# Fitting a minibinder to a pentatricopeptide repeat protein

The surface this binder covers is a stretch of neighboring helices and adjoining loops, with a mix of hydrophobic, small polar and charged side chains. It belongs to a pentatricopeptide repeat-containing protein from flowering plants (Mesangiospermae), and the sequence may represent just one domain.

Target sequence: MHEIGFRLDEFTLGSILRGCAGLKALIPGKQFHCYIMKSGFDGNLVVGSSLAHMYMKCGFVEKGERVIKGMPVHNVVACNTLIAGGAQNGCSEEVVDQYNLMKIAGFRPDKITFVTVISSCSELATLGQGQQIHAEAIKFGVASVVSMVSSLISMYSRCGCLEDSITAFLKCEDADVVL

Starting binder, 77 residues: MKYTEDEEFLMKVMVKASKILMIGREENPDYDIDEEKAYEIAFDFVKSVAKSKGMSLDFFEGNPKEMFEEAYDYLNQ

This is the structural model for those sequences.
Amino acid sequence: MHEIGFRLDEFTLGSILRGCAGLKALIPGKQFHCYIMKSGFDGNLVVGSSLAHMYMKCGFVEKGERVIKGMPVHNVVACNTLIAGGAQNGCSEEVVDQYNLMKIAGFRPDKITFVTVISSCSELATLGQGQQIHAEAIKFGVASVVSMVSSLISMYSRCGCLEDSITAFLKCEDADVVL
Amino acid sequence: MKYTEDEEFLMKVMVKASKILMIGREENPDYDIDEEKAYEIAFDFVKSVAKSKGMSLDFFEGNPKEMFEEAYDYLNQ
Repeated sequence: MHEIGFRLDEFTLGSILRGCAGLKALIPGKQFHCYIMKSGFDGNLVVGSSLAHMYMKCGFVEKGERVIKGMPVHNVVACNTLIAGGAQNGCSEEVVDQYNLMKIAGFRPDKITFVTVISSCSELATLGQGQQIHAEAIKFGVASVVSMVSSLISMYSRCGCLEDSITAFLKCEDADVVL
Repeated sequence: MKYTEDEEFLMKVMVKASKILMIGREENPDYDIDEEKAYEIAFDFVKSVAKSKGMSLDFFEGNPKEMFEEAYDYLNQ
């Protein structure tokens, strides 16, 4: 009876798993992981991302990585959607966590991803993560565009990192912003 | 001359940083900072530059938006 008329949907499972992540409730999280596998949600992007996030918050990085790597095509768009949703809801720590999961899964961030994640590092004042993401943006060739420079100035100024803030400012590609 | 060379330099930095932050707001809706915060961040950057170069900020008056407006008007006269 419970399997036919009372199946949990992807949004309810996502909410439950986010609750498990916030409470670091690994045992309930593992029980819902079993339910997900039995119910055919194991390839669902919303559920899979929430499940990976739960494992990461509970300290089980390897399990979180396996879940992300098993997710289907369209993961870049869905990852960007989760990152944007987290940012819009003021969930800056979750934004950075989702970015790190995106990288583990081997998906390439785009300019909007980098801007969003750097803004979250600014809100968290997490210099180390911000510097790492800045270095990755340089490798992707997006660190000099105006929107990225705006995010970097904000982050480095909030973190008190003068030299890096000045460097980002000086490297801005916009021709009408000349020193 | 109303402002010293150091003051004109800091005014140019204030205008440039403010423009960068305003363009960043417009181009990325997920980068949601309000206008007043953007000017505050720009002025925080100017403070860092001034400290690095040993320059005074005493000539700047009012809130950061007003500082931008004074600098912009002066540099475009």

All structures and binding outcomes here are computed, and none has been tested by experiment. Each variant is compared with the parent sequence, meaning the best design up to that point. Substitutions are always in the binder.

## 1. Ile41Phe

Ile41, in the binder's second helix, rests against the target's Ser154. Would Ile41Phe tighten or loosen the grip on the target?

Loosen it, the prediction says. The variant cannot be placed reliably, so its contacts are unknown. A rigid aromatic ring may be too bulky for this spot. Ile41 stays.

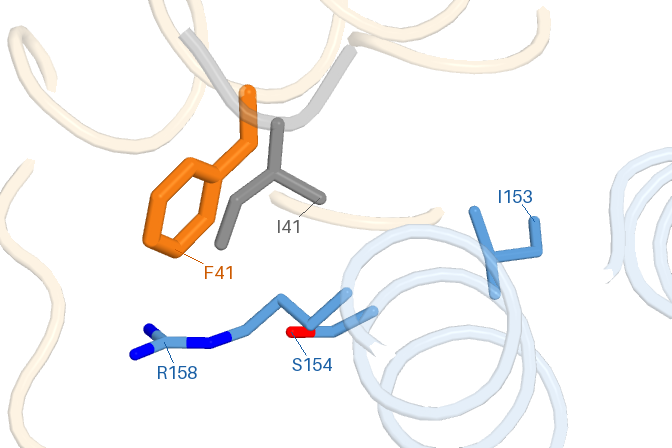
Ile41Phe near the target's Ile153, Ser154 and Arg158, with the old side chain gray, the new one orange and target residues blue. Throughout, dashed lines are the polar contacts of just the one model drawn; the text counts only contacts that most of the models share.

## 2. Leu21Met

Leu21, in the first helix, lies against the target's Ser150. Is Leu21Met likely to strengthen binding?

Yes, and by a large predicted margin. Methionine still meets Ser150, while the binder's Lys12 and Val15 now reach the target's Leu179 and its Val13 reaches Phe169. The binder's Tyr31 gives up a hydrogen bond to the Ser150 backbone and its contact with Ser151. A flexible, unbranched side chain may let the whole helix settle more closely. This variant becomes the parent sequence.

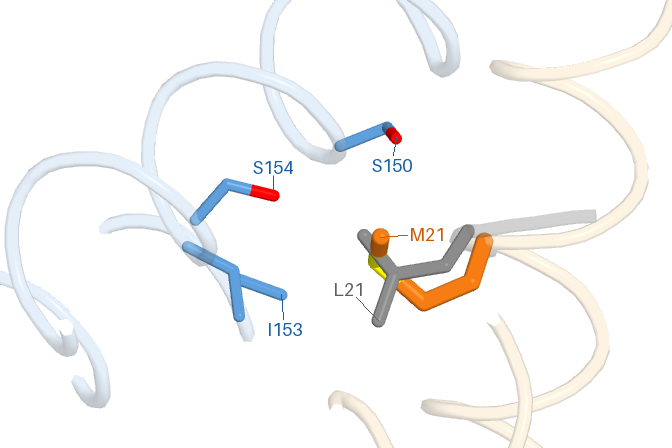
Leu21Met beside the target's Ser150, Ile153 and Ser154.

## 3. Ile20Glu

Ile20, in the first helix, nestles among the target's Val146, Val149, Ser150, Ile153, Phe169, Cys172 and Val177. True or false: Ile20Glu changes binding very little?

False; predicted binding deteriorates sharply, and no dependable arrangement of the complex emerges. Burying a carboxylate in this oily pocket would probably strip it of water and offer little in return. Ile20 stays.

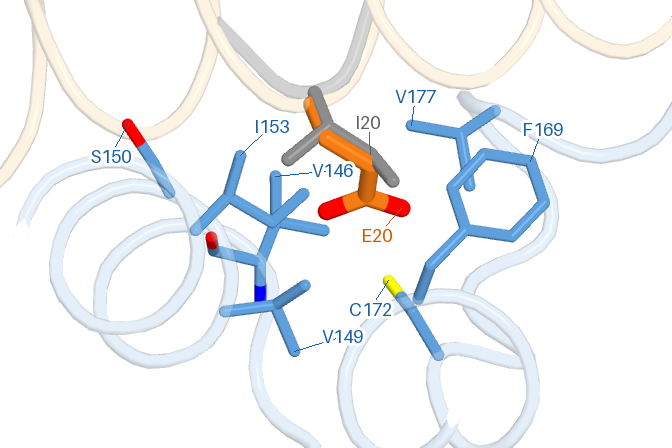
Ile20Glu, overlaid on the parent's pose, among target residues including Val149, Ile153 and Phe169.

## 4. Lys19Met

Lys19, in the first helix, leans on the target's Val177. Would Lys19Met tighten or loosen the grip?

Loosen it, in the model. Methionine meets Val178 instead. The binder's Lys16 gains a salt bridge to the target's Asp176, but Ile20 trades Val177 for Ala175, and Ala17 loses Phe169. Lysine's charge may help hold this acidic end of the target in a favorable position. Lys19 is kept.

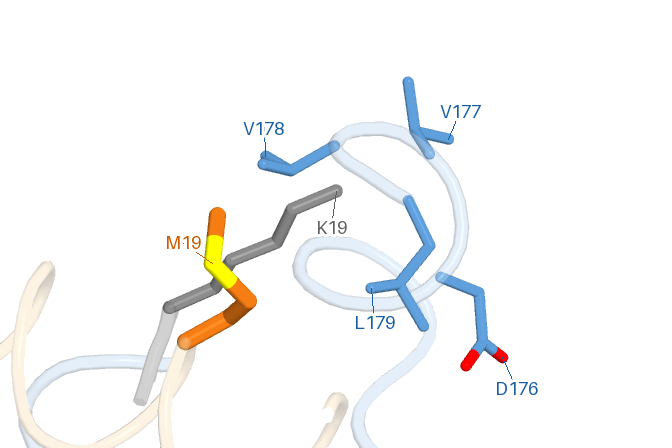
Lys19Met beside the target's Asp176, Val177, Val178 and Leu179.

## 5. Lys12Glu

Lys12, early in the first helix, contacts the target's Leu179. Is Lys12Glu likely to strengthen binding?

No, it probably weakens it. Glutamate only grazes Leu179, the binder's Val13 leaves the target's Phe169, and Lys16 loses its hydrogen bonds to the backbone of Phe169 and Cys172. Lysine's longer hydrocarbon stem plausibly makes a better partner for leucine. The parent sequence is unchanged.

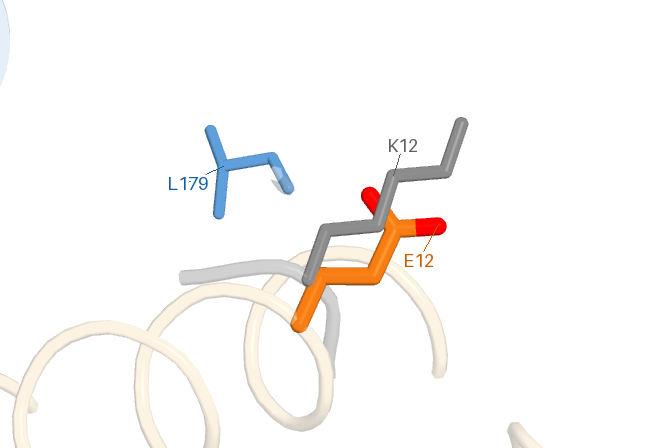
Lys12Glu next to the target's Leu179.

## 6. Lys16Arg/Ile41Ala/Val49Glu

Lys16 of the first helix hydrogen-bonds to the backbone of the target's Phe169 and Cys172 and touches Val177. In the second helix, Ile41 skims the target's Ile153 and Ser154, and Val49 meets Ile166. True or false: Lys16Arg/Ile41Ala/Val49Glu makes little difference to binding?

False; modeled binding falls steeply, and the binder's position becomes uncertain. A charge facing hydrophobic Ile166 is one suspect, but the substitutions cannot be judged separately. None is kept.

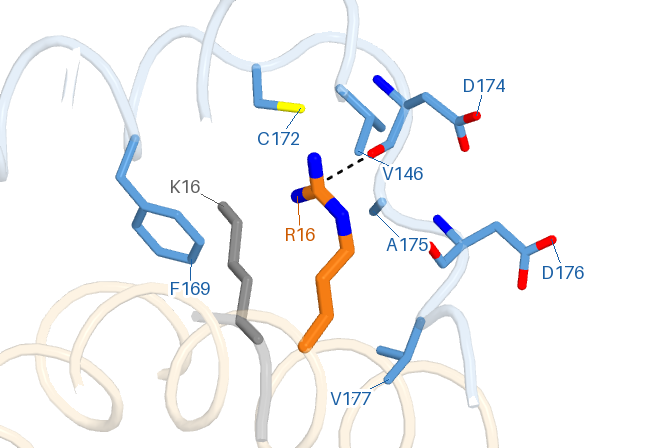
Lys16Arg near target residues including Phe169, Cys172 and Val177.

## 7. Lys19Ile

The parent sequence still has Lys19 against the target's Val177. Would Lys19Ile tighten or loosen the grip?

It is predicted to loosen it greatly. Isoleucine meets Ala175, the binder's Val15 shifts from Leu179 to Val177, and Ile20 again swaps Val177 for Ala175. The salt bridge from the binder's Lys16 to Asp176 reappears without rescuing the variant. As with methionine, losing the charge seems to rearrange this edge, and a stiff, branched side chain may fit worse still. Lys19 remains.

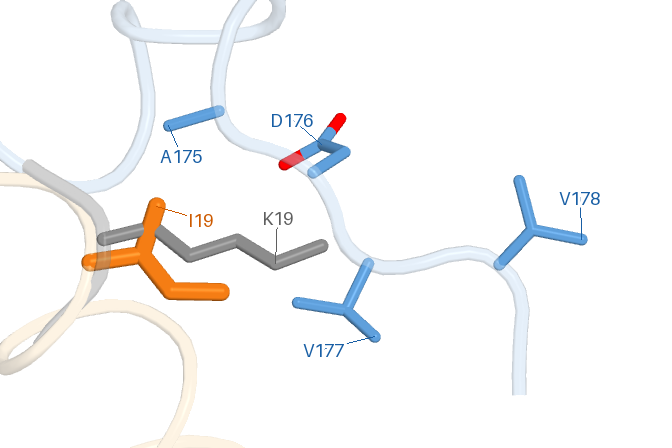
Lys19Ile beside the target's Ala175, Asp176, Val177 and Val178.

## 8. Ala17Val

Ala17, in the first helix, sits against the target's Phe169. Is Ala17Val likely to strengthen binding?

No, it is probably neutral. Valine touches Ile153 as well as Phe169, and the binder's Glu27 reaches Ser147. Meanwhile Val13 loses Phe169, and Lys16 loses its hydrogen bonds to the target's backbone. The gains and losses may cancel, and the parent keeps Ala17.

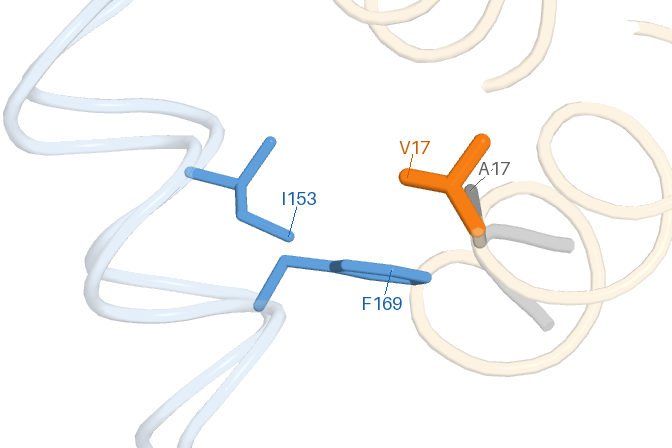
Ala17Val with the target's Ile153 and Phe169.

## 9. Ser48Gln

Ser48, in the second helix, touches the target's Leu162. True or false: Ser48Gln leaves binding much as it is?

False; predicted binding improves. Glutamine keeps Leu162, lies along Ser157 and hydrogen-bonds to that residue's backbone. Its extra length apparently brings a polar group to a partner that serine cannot reach. This variant becomes the parent sequence.

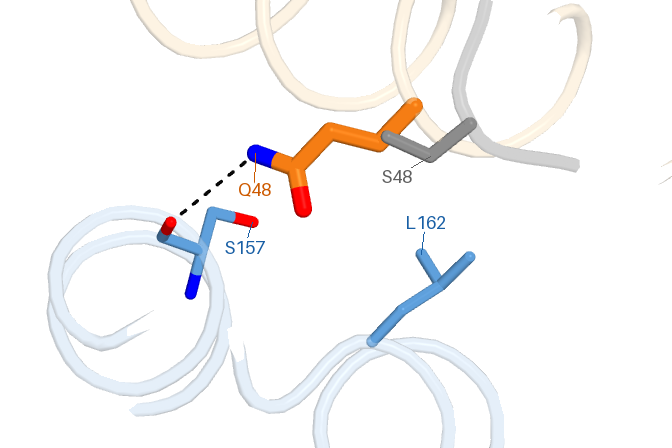
Ser48Gln with the target's Ser157 and Leu162.

## 10. Lys16Met/Ala17Leu/Met21Ser

In the first helix, Lys16 and Ala17 both touch the target's Phe169, Lys16 hydrogen-bonds to the backbone of Phe169 and Cys172, and Met21 meets Ser150. Would Lys16Met/Ala17Leu/Met21Ser tighten or loosen the grip?

Loosen it considerably, by the calculation, which finds no trustworthy placement for the binder. Leucine might crowd Phe169, and serine gives up methionine's reach, but the blame cannot be apportioned. All are discarded.

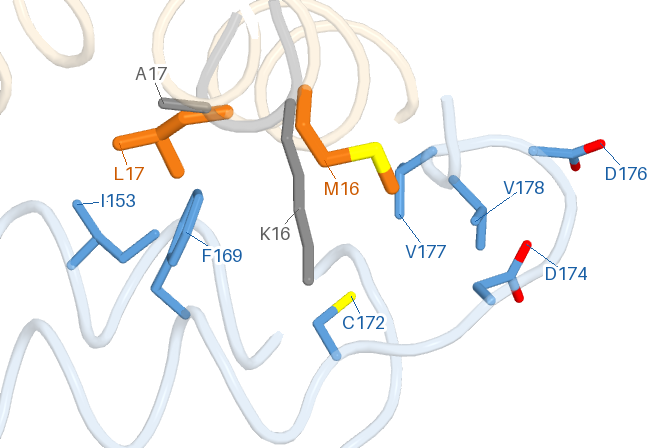
Lys16Met and Ala17Leu, overlaid on the parent's pose, near the target's Ile153, Phe169 and Cys172.

## 11. Phe45Tyr

Phe45, in the second helix, sits among the target's Ile153, Ser165, Ile166 and Phe169. Is Phe45Tyr likely to strengthen binding?

No, it is expected to weaken it greatly. Tyrosine keeps Ile153 and Phe169 and picks up Leu162, but loses Ser165 and Ile166. The binder's Val49 also leaves Ile166, and Ala17 leaves Phe169, despite some new contacts for Met21 and Tyr31. The hydroxyl probably displaces the ring from a snug, largely nonpolar site. Phe45 stays.

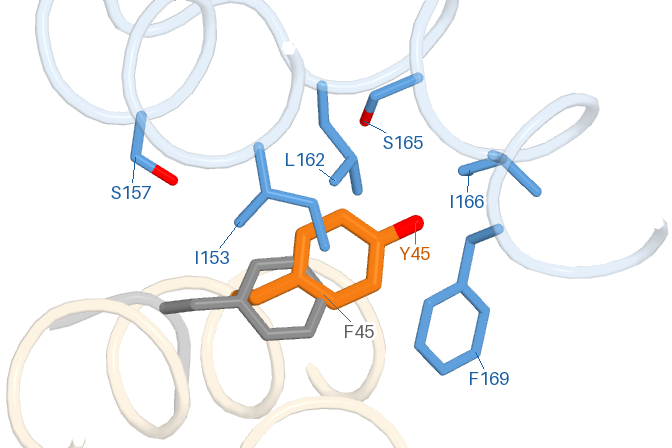
Phe45Tyr among the target's Ile153, Leu162, Ser165, Ile166 and Phe169.

## 12. Lys19Leu/Gln48Arg/Glu61Lys

Lys19 touches the target's Val177, Gln48 engages Ser157 and Leu162, and Glu61, in a binder loop, has no lasting target contact. True or false: Lys19Leu/Gln48Arg/Glu61Lys hardly alters binding?

False; computed binding deteriorates badly, with no convincing bound structure. The result fits the other hydrophobic replacements of Lys19, though arginine could also upset the fit at Ser157, and neither effect is isolated. The parent sequence stands.

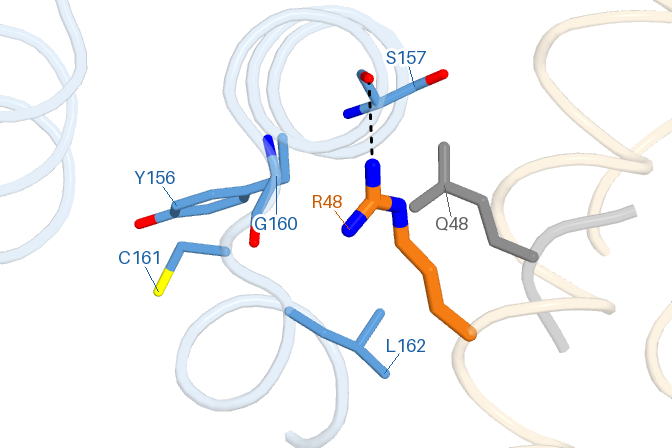
Gln48Arg near the target's Tyr156, Ser157 and Leu162.

## 13. Ile23Lys/Asp32Ile/Val49Ile

Ile23, in the first helix, touches the target's Val146 and Asp176. The binder's loop residue Asp32 has no steady partner on the target, and Val49 meets Ile166. Would Ile23Lys/Asp32Ile/Val49Ile tighten or loosen the grip?

Tighten it, according to the model. Lys23 keeps Val146 and forms salt bridges with Asp174 and Asp176, Ile49 still meets Ile166, and Ile32 stays unengaged. The gain comes even though the binder's Lys16 loses its hydrogen bonds to the target's backbone and Glu27 sits near the like-charged Asp174. Charge pairing is an appealing explanation, but no substitution is tested alone. All three enter the parent sequence.

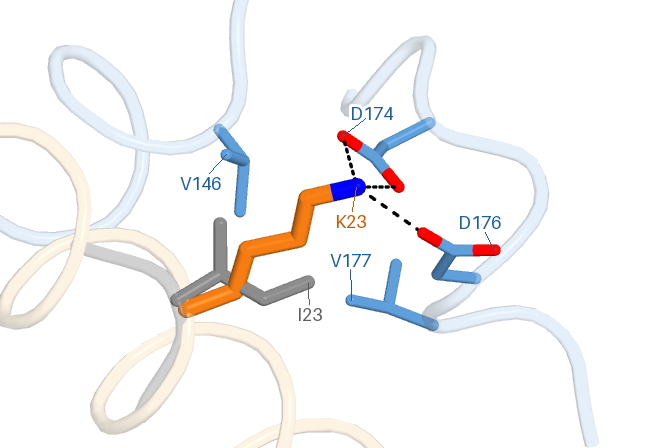
Ile23Lys with the target's Val146, Asp174, Asp176 and Val177.

## 14. Tyr31Glu/Ile33Arg/Phe43Tyr

Tyr31, in the loop between the first two helices, touches the target's Thr116. Nearby Ile33 and the second helix's Phe43 make no consistent target contact. Is Tyr31Glu/Ile33Arg/Phe43Tyr likely to strengthen binding?

No, it is probably neutral. Glu31 lets go of the target, Arg33 hydrogen-bonds to Ser154, and Tyr43 remains uninvolved. The new bond may offset the lost contact, or both may matter little. Nothing is carried forward.

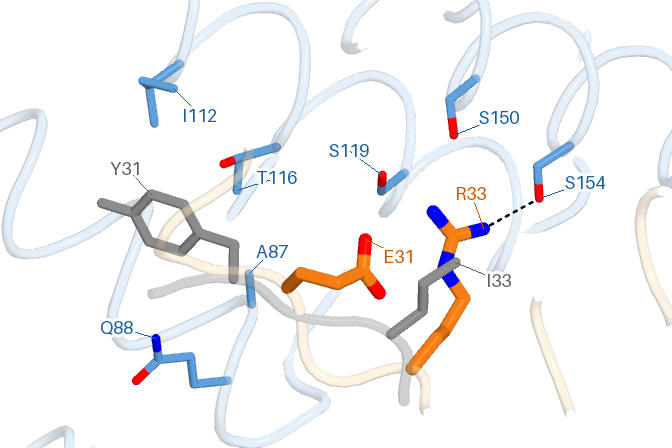
Tyr31Glu and Ile33Arg near the target's Thr116, Ser150 and Ser154.

## 15. Lys19Arg/Asp30Tyr/Tyr31Glu

Lys19 leans on the target's Val177, while in the binder's loop Asp30 brushes Gln88 and Tyr31 touches Thr116. True or false: Lys19Arg/Asp30Tyr/Tyr31Glu changes binding very little?

True, as far as the prediction goes. Arg19 retains Val177 and hydrogen-bonds to the Asp176 backbone. Tyr30 settles against His53, Asn80, Thr81 and Ala84, hydrogen-bonding to Thr81, and the binder's Pro29 reaches Ile112, while Glu31 disengages. The contacts do not explain why so much added interaction brings no net gain. The parent sequence is retained.

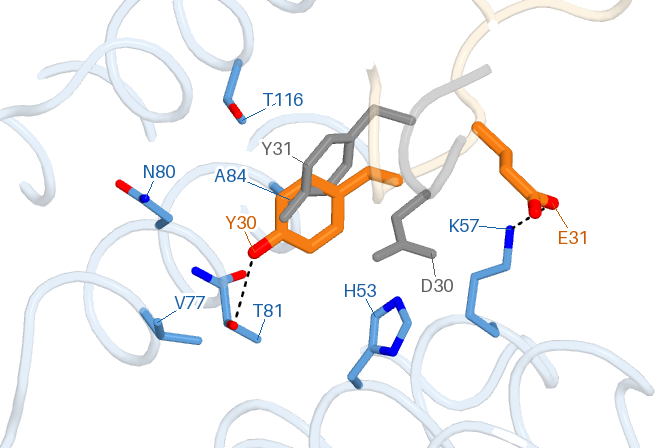
Asp30Tyr and Tyr31Glu near the target's His53, Asn80, Thr81, Ala84 and Thr116.

## What does this target want from a binder?

The best design overall is variant 13, which carries Leu21Met/Ile23Lys/Asp32Ile/Ser48Gln/Val49Ile. It is predicted to bind far better than the start, and its interface is modeled with confidence.

Final sequence: MKYTEDEEFLMKVMVKASKIMMKGREENPDYIIDEEKAYEIAFDFVKQIAKSKGMSLDFFEGNPKEMFEEAYDYLNQ

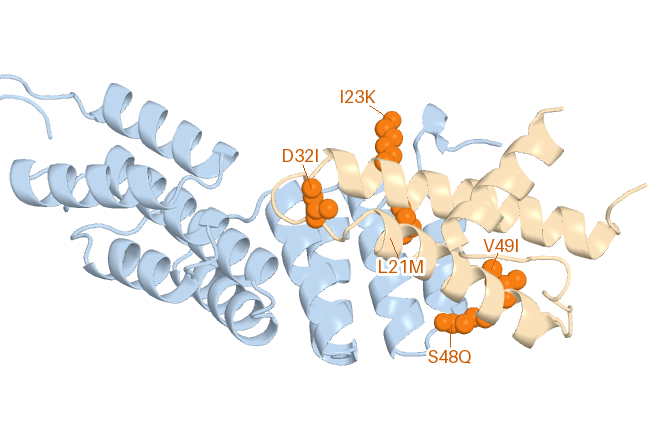
The final complex, with the target pale blue, the binder pale orange and the side chains that differ from the start as orange spheres.

The predictions favor a hydrophobic center, with the binder's Ile20 and Phe45 flanking the target's Ile153 and Phe169. Flexible Met21 suits the surface at Ser150, a small nonpolar residue at position 17 suits Phe169, and valine or isoleucine at 49 covers Ile166.

Around that center, they favor long side chains with polar tips: Gln48 reaching the target's Ser157 backbone, Lys12 beside Leu179, and lysine, or perhaps arginine, at 19 beside Val177. Lys23 complements the target's Asp174 and Asp176, though its benefit is seen only alongside other substitutions. The binder's loop around positions 30 to 33 appears tolerant, and extra contacts there bring no evident gain.

The predictions argue against an acid at binder position 12 or 20, a hydroxyl on the ring at 45, a phenyl ring at 41, and hydrophobic replacements for Lys19.